# Reading an antibody interface with a HicA family toxin

The starting design is an antibody Fv modelled against a type II toxin-antitoxin system HicA family toxin from the Patescibacteria group. Its heavy chain lies across a target loop and strand, while its light chain meets the neighbouring helices.

Target sequence, possibly one domain of the protein: MGGYFRNWQDKNIIKFLEENNFTHISTHGDDCIYYNKELNTTVKVTSPQKSTPVRTMLNIVRCSGISRKEWLKFRNKGFKQS

Starting design: VH: QVQLQESGPGLVKPSETLSLTCTVSGGSISSSGYFWGWIRQPPGKGLEWIGSITYRGRTQYNPSLKSRVTISVDTSKNQFSLKMNSMTAADTAVYYCARIKVRGSWDGYLPPSRYIDYWGQGTLVTVSS VL: QSALTQPPSVSGAPGQRVAISCTGSSANIGEGNSVHWYQQLPRTAPKLLIYGNSNRPSGVPDRFSGSQSGTSASLVITGLQPEDEADYFCQSSDAFSYYLVFGTGTKVTVL

Computed backbone of the complex, before any changes:
Amino acid sequence: MGGYFRNWQDKNIIKFLEENNFTHISTHGDDCIYYNKELNTTVKVTSPQKSTPVRTMLNIVRCSGISRKEWLKFRNKGFKQS
Amino acid sequence: QVQLQESGPGLVKPSETLSLTCTVSGGSISSSGYFWGWIRQPPGKGLEWIGSITYRGRTQYNPSLKSRVTISVDTSKNQFSLKMNSMTAADTAVYYCARIKVRGSWDGYLPPSRYIDYWGQGTLVTVSS
Amino acid sequence: QSALTQPPSVSGAPGQRVAISCTGSSANIGEGNSVHWYQQLPRTAPKLLIYGNSNRPSGVPDRFSGSQSGTSASLVITGLQPEDEADYFCQSSDAFSYYLVFGTGTKVTVL
């Protein structure tokens, strides 16, 4: 179900990525590129974006190399510390 | 260039714990973009992924085995290990260690590929009373 | 977790073409989620044959080719040689858990 990935803001996504050792490496227009060295994974985040489309959010999860379970744990704690 | 070699006992009694170690040579276990994994193959049957670990200790486990599997890494020895509790005859298999390469797109457009670029030789583990 | 489905066996005469299918679901094949192939010669460890749907590592002959469409992939061997007699496994990952998922395996017999 994609319902758990509704209402993600760019700031929520970025906070999760930074807590999981992603760093910002470049920006191309509205697209901010984040990289995790350990996993060798890259995520594109559109910013500003107050409401990320669910399909985009699912693609962010797939690209991150961080499991759906960890993403949802962060959401369930109100987008705060994982 | 990179070589992986399994070591450990070939015979395990039922209910006991299997302990295997994989030694990596010709490369560093501390390389980014790799998982270090365990795969098994019962005689005459297919391949089953057991689990994987990064050099920083991030683990992933097959859900069907997770309750009895622990994978660990020792970067100072360039090794990673498998422990599997409560062995039964159904666990008789050749056990392989493997290097799993992670390849994402540089722009974050495609999900990462995860595939095995080097396999160990394999070690037969028999569970017998 | 579900295995990817492969035919149990295929066969061909030397010089002929064989194809091996690998069927999954949207959770593990397609939309950027790629398929990899391994060759396992008798009594040996598997070796990487194709990665990222269609790329051959150095040393793999060009008679081996891979493709992916929808939720399926295919390995094609042209100019079949006696040494190609082996088991072939496809592999992908689960899209959200990243578990490795292997195919059921296909035995190629050279007649």

Numbering runs sequentially along each chain, and binder residues are always marked heavy or light. CDR-H1 and CDR-H2 meet the target loop K37 to L39. CDR-H3 follows the target strand N40 to K44 and reaches R62 and C63, while CDR-L3 covers the stretch from target L58 to R68.

Every structure and binding outcome here comes from computation rather than experiment. Each variant is built on, and compared with, the current lead, which at first is the starting design.

## CDR-H3 along the target strand

What is the verdict on heavy V102E?

Result: Predicted to be strongly detrimental. The valine rests against target L39, with a backbone hydrogen bond to N40. With glutamate, the complex cannot be placed reliably. A plausible reason is the cost of burying a charge beside a leucine.

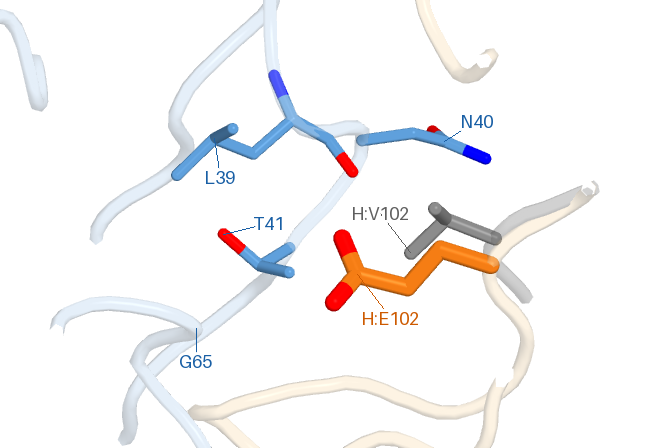
Heavy V102E is overlaid on the earlier pose, with the old side chain gray, the new one orange, and target L39, N40, T41 and G65 blue. In every panel, a dashed line is a polar contact in that particular model; the description keeps to bonds found in a majority of the models.

Does heavy V102F + heavy Y109S make a weaker binder?

Result: Not weaker in the prediction, just about equivalent, so the starting design stays. Phenylalanine trades the valine's contacts for target T41 and G65, while serine gives up the tyrosine's contact with target K44. Heavy position 102 seems to accept a larger hydrophobic group more readily than an acid, though the paired replacements could offset each other.

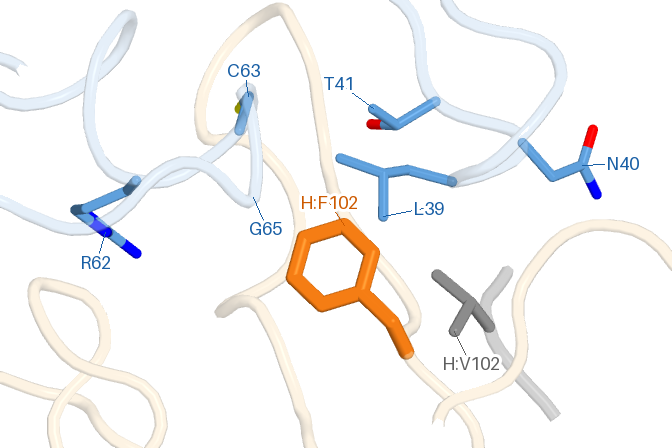
Heavy V102F appears with target L39, N40, T41 and G65.

## The light chain and the target helices

Would you estimate that light Y98A improves, impairs or maintains binding?

Result: It likely impairs binding, by a large predicted margin. This CDR-L3 tyrosine lies against target R62, G65, I66 and S67 and hydrogen-bonds to the backbone of V61, R62 and G65. The alanine variant yields no dependable binding arrangement, probably because a methyl group cannot fill the ring's space.

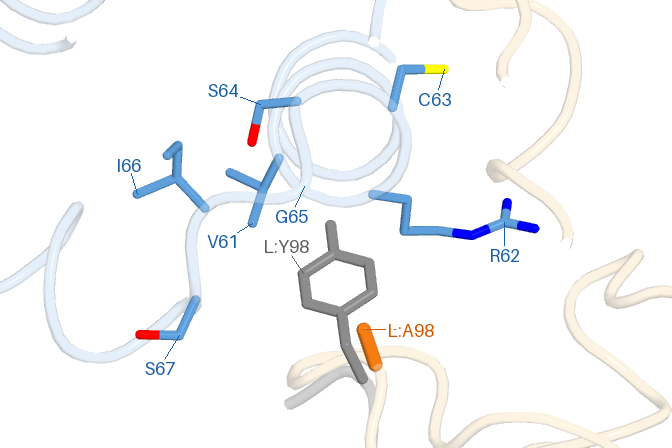
Light Y98A is overlaid on the earlier pose beside target V61 through S67.

And the verdict on light F96I?

Result: Detrimental, as computed. In CDR-L3, phenylalanine touches target L58, V61, R62 and R68 and shares a backbone hydrogen bond with R68. Isoleucine retains only packing against R68. Hydrophobicity alone appears insufficient, since the broad ring spans a patch that the shorter, branched side chain does not.

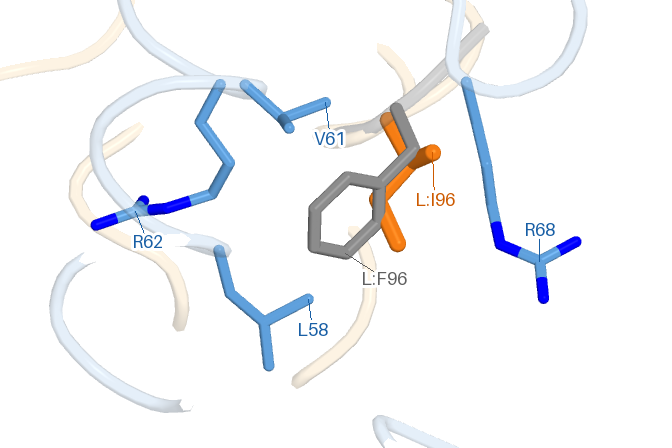
Light F96I is shown with target L58, V61, R62 and R68.

Might heavy Y34W + light E31Y weaken the binder?

Result: Yes, it is predicted to be much weaker. The CDR-H1 tyrosine only grazes target E38, and the CDR-L1 glutamate has a backbone hydrogen bond with target R62. The variant has no trustworthy placement. Both replacements add bulk, but the contacts do not reveal which is responsible.

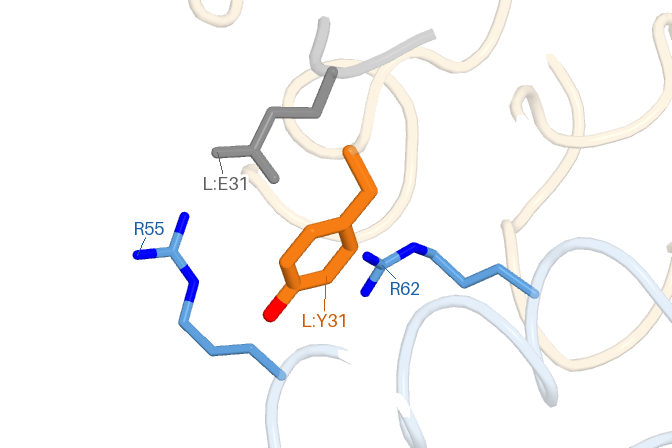
Light E31Y is shown near target R55 and R62.

Do you expect light S97E to improve, impair or maintain binding?

Result: It is expected to improve binding, and this variant becomes the current lead. The CDR-L3 serine has no lasting target contact, whereas glutamate lies against target R68 and forms a salt bridge with it. The gain probably comes from giving an idle position a charge complementary to its neighbour.

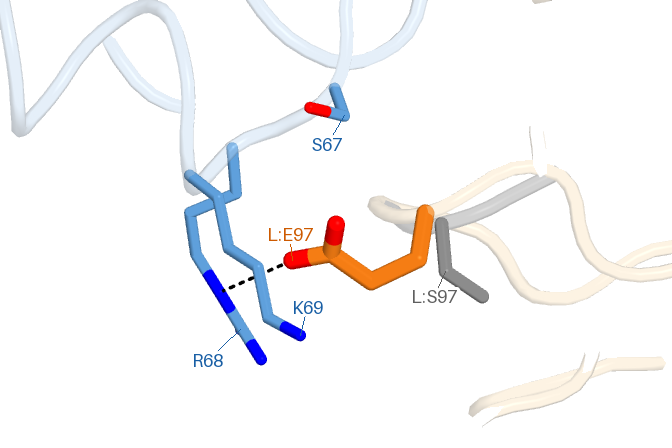
Light S97E appears beside target S67, R68 and K69.

## The middle of CDR-H3

What is your verdict on heavy R103I?

Result: Predicted to be neutral, and not carried forward. Arginine and isoleucine both merely brush target N40, which may explain why exchanging a charge for a hydrophobic group matters so little.

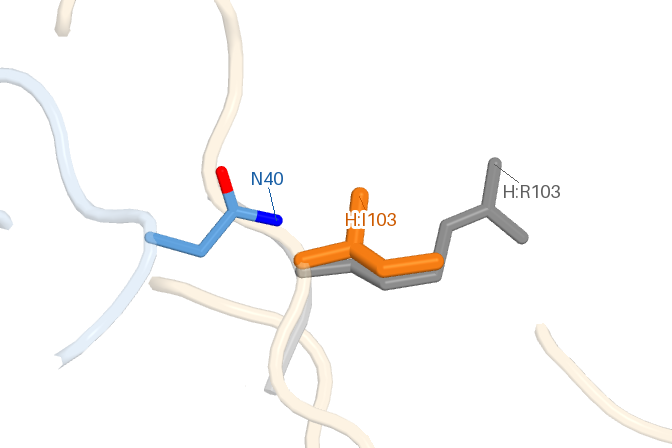
Heavy R103I is shown with target N40.

Can you tell whether heavy G108F makes a weaker binder?

Result: Not weaker; predicted to be stronger, in fact, so it joins light S97E in the current lead. Glycine only skims the surface, while phenylalanine settles against target I33, T42, V43 and K44. Heavy W106 also gains contact with target I25 and T42, and heavy R58 a salt bridge to target E38. The ring seems to fill unused space over the strands, where even threonine and lysine offer nonpolar carbon.

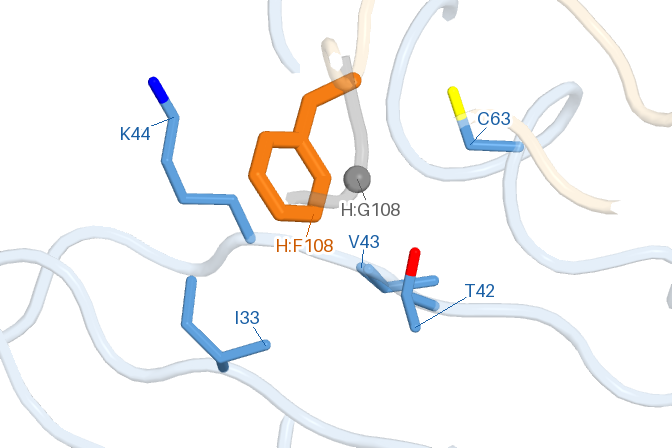
Heavy G108F appears with target I33, T42, V43 and K44.

Is heavy P111E likely to improve, impair or maintain binding?

Result: It impairs predicted binding. Proline leans on target R62, but glutamate finds no steady partner, despite that arginine's opposite charge. Backbone hydrogen bonds from heavy G104 to target N40 and from heavy S105 to target T42 also disappear. Proline's rigidity may help hold the loop in shape.

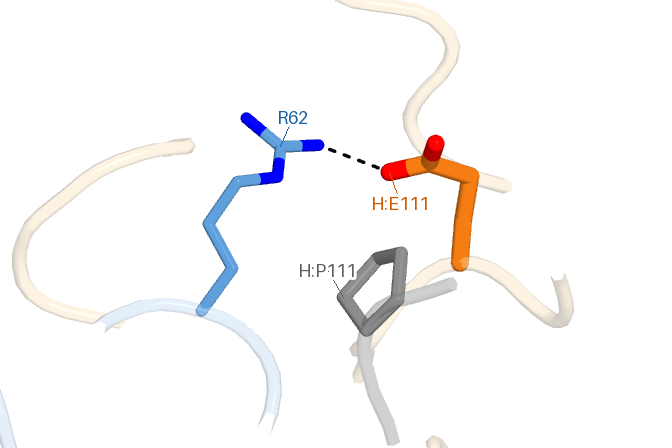
Heavy P111E is shown beside target R62.

## The heavy loops around target E38 and the strand

What verdict would you give heavy Q60E + heavy G104P?

Result: Neutral in the model, so the current lead stands. Heavy position 60, in CDR-H2, hardly reaches target G65 with either residue. In CDR-H3, proline, which has no amide hydrogen, swaps glycine's backbone hydrogen bond with target N40 for packing. Heavy R58 loses its links to target N20 and E38. These polar contacts appear dispensable or compensated here.

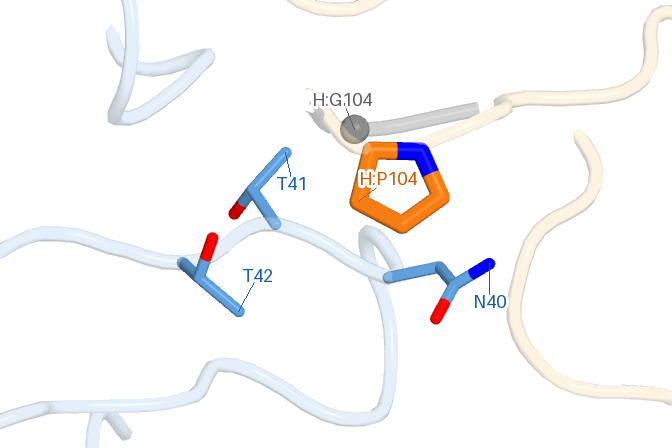
Heavy G104P appears with target N40, T41 and T42.

Would heavy G33Y leave the binder weaker?

Result: Yes, a weaker binder is predicted. The CDR-H1 glycine hydrogen-bonds backbone to backbone with target E38. Tyrosine touches target N40 instead, and the salt bridge between heavy R58 and target E38 is lost. Glycine probably allows a close approach that a bulky ring disturbs.

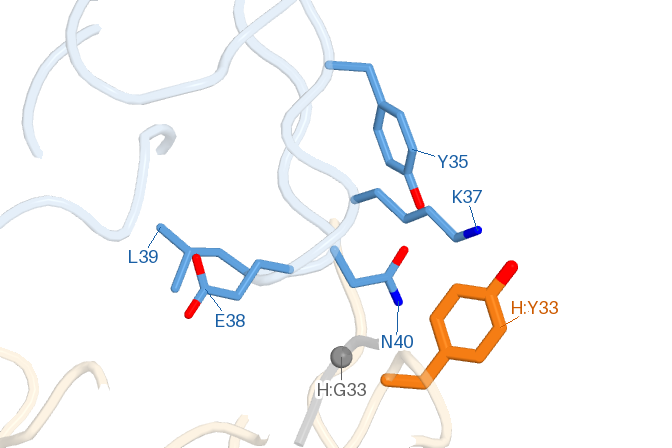
Heavy G33Y is shown with target Y35 and K37 through N40.

Can you estimate whether heavy F108I + heavy L110Y improves, impairs or maintains binding?

Result: It likely impairs binding, according to the prediction. Of the phenylalanine's partners, isoleucine keeps only target K44, while heavy position 110 remains marginal to target C63. Heavy Y109 gains a hydrogen bond to target K44, but CDR-H3 loses backbone bonds to target N40 and T42. Reduced strand coverage is a plausible cause, although neither replacement is tested alone.

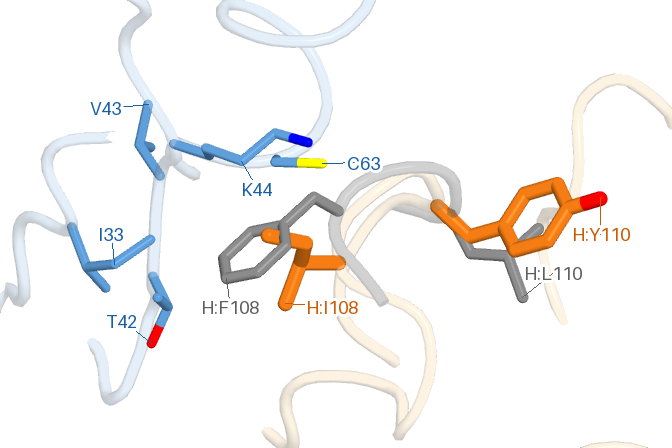
Heavy F108I + heavy L110Y appears with target I33, T42, V43, K44 and C63.

## CDR-H3 and CDR-L3 across the site

What is the verdict on heavy G104R + light Y98H?

Result: Predicted to be beneficial, and both enter the current lead. Arginine exchanges glycine's backbone bond with target N40 for contact along Y35, N40 and T42. Histidine stays against target R62 and G65 but lacks the tyrosine's hydrogen bonds. Neither can be credited separately. Given the alanine result, a ring at light position 98 may matter more than those bonds.

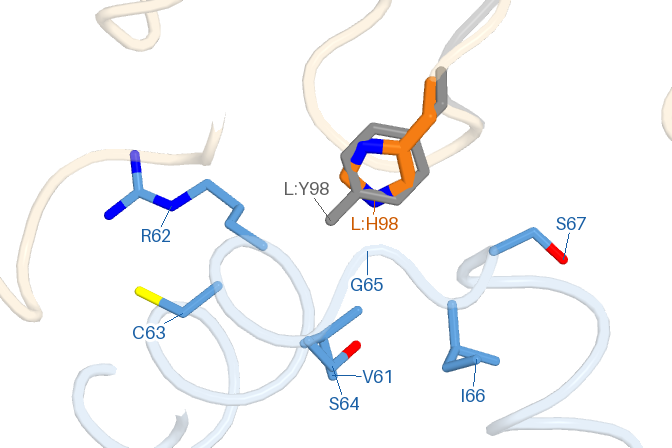
Light Y98H is shown beside target V61 through S67.

Could you tell me whether heavy Y109L weakens binding?

Result: Predicted binding is about equivalent, and the tyrosine stays. Its backbone hydrogen bond with target R62 gives way to leucine's glancing contact with N59 and R62. Light E31 also loses its backbone bond with that arginine, suggesting that neither bond is decisive.

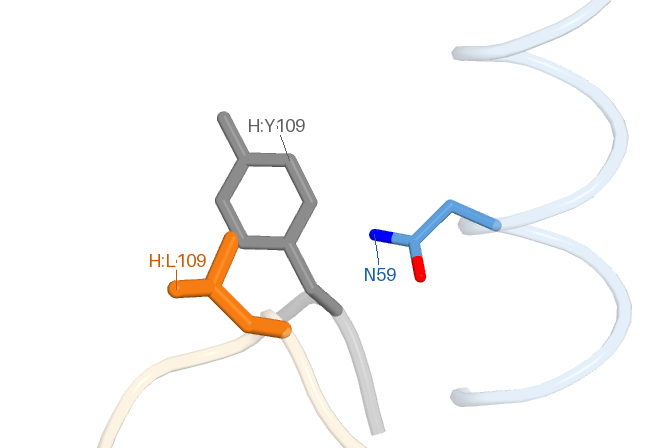
Heavy Y109L appears near target N59.

Should heavy Y109E + light E97D improve, impair or maintain binding?

Result: It is expected to maintain binding, and neither replacement is kept. Heavy E109 trades the bond with target R62 for a salt bridge to K44 and a backbone hydrogen bond to N59. Light D97 preserves the salt bridge to target R68, adding packing and a bond to its backbone. Either acid seems to serve there. The extra polar contacts bring no clear gain, perhaps because shedding water offsets them.

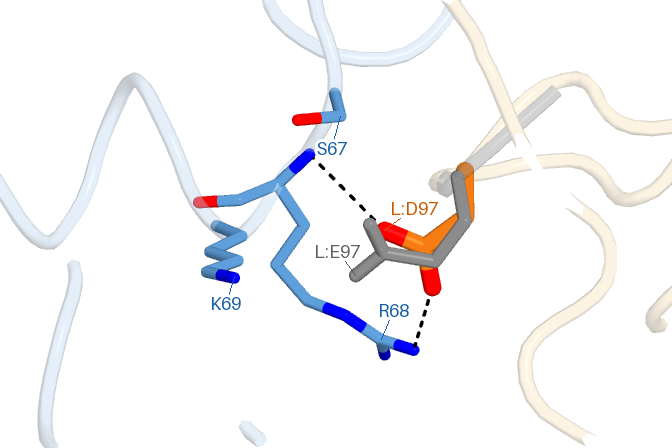
Light E97D is shown with target S67, R68 and K69.

Your verdict on heavy Y55F + heavy R104G?

Result: Computed to be neutral, leaving the current lead unchanged. Either ring at heavy position 55, in CDR-H2, scarcely meets target E38. Restoring glycine gives up arginine's packing with target Y35, N40 and T42 but recovers the backbone bond to N40. The arginine therefore looks optional, though the accompanying replacement clouds the comparison.

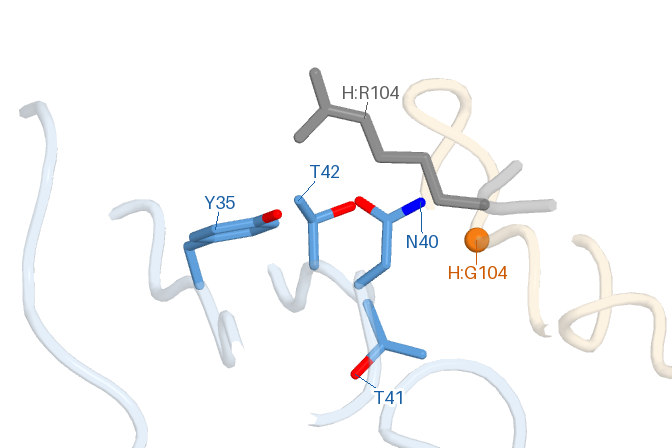
Heavy R104G appears with target Y35, N40, T41 and T42.

Does heavy R103I make a weaker binder when applied to this current lead?

Result: Not weaker, just about equivalent in the prediction, and it is not adopted. Arginine has no persistent target contact here, and isoleucine only grazes target N40. This side chain again appears peripheral.

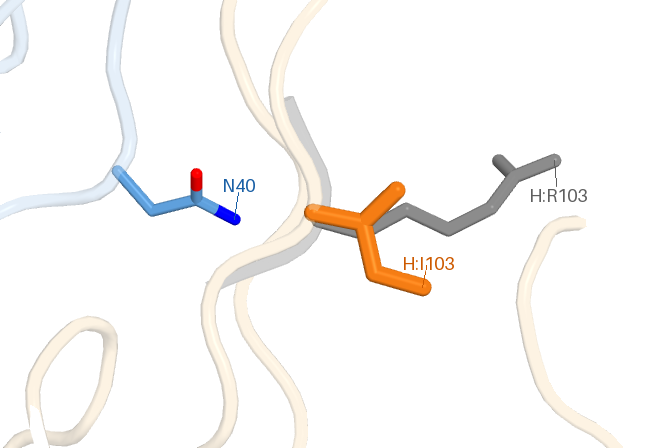
Heavy R103I is shown near target N40.

## The whole interface

The best design overall carries heavy G104R + heavy G108F + light S97E + light Y98H. It is predicted to bind far better than the starting design, and its interface is modelled with confidence.

Final design: VH: QVQLQESGPGLVKPSETLSLTCTVSGGSISSSGYFWGWIRQPPGKGLEWIGSITYRGRTQYNPSLKSRVTISVDTSKNQFSLKMNSMTAADTAVYYCARIKVRRSWDFYLPPSRYIDYWGQGTLVTVSS VL: QSALTQPPSVSGAPGQRVAISCTGSSANIGEGNSVHWYQQLPRTAPKLLIYGNSNRPSGVPDRFSGSQSGTSASLVITGLQPEDEADYFCQSSDAFEHYLVFGTGTKVTVL

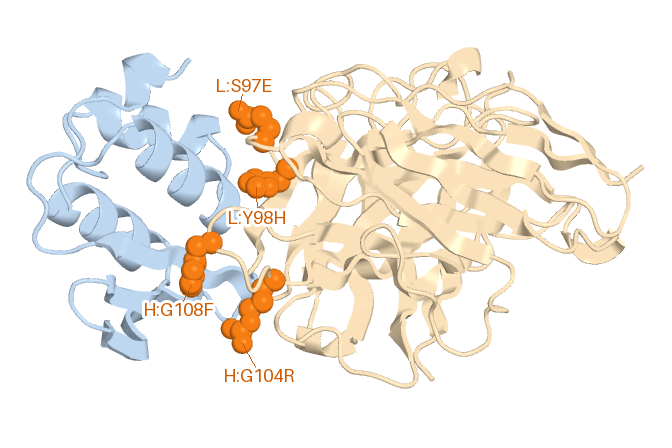
The whole final complex shows the target in pale blue, the binder in pale orange, and side chains that differ from the start as orange spheres.

On the target's helical side, the predictions favor a CDR-L3 with an acid between rings. Light F96 spans target L58, V61, R62 and R68, glutamate or aspartate at light 97 pairs with R68, and histidine or tyrosine at light 98 sits against R62 and G65.

On the heavy chain, they favor phenylalanine at 108 over the target strands, a hydrophobic residue at 102, glycine at 33 beside target E38, and proline at 111 against target R62. Heavy 103, 104 and 109 appear more tolerant.

The predictions argue against glutamate at heavy 102 or 111, bulk at heavy 33, and smaller aliphatic side chains at light 96 or 98. They also disfavor the pairs heavy F108I + heavy L110Y and heavy Y34W + light E31Y. The clearest predicted gains come from giving an underused position a side chain that complements the target surface beside it.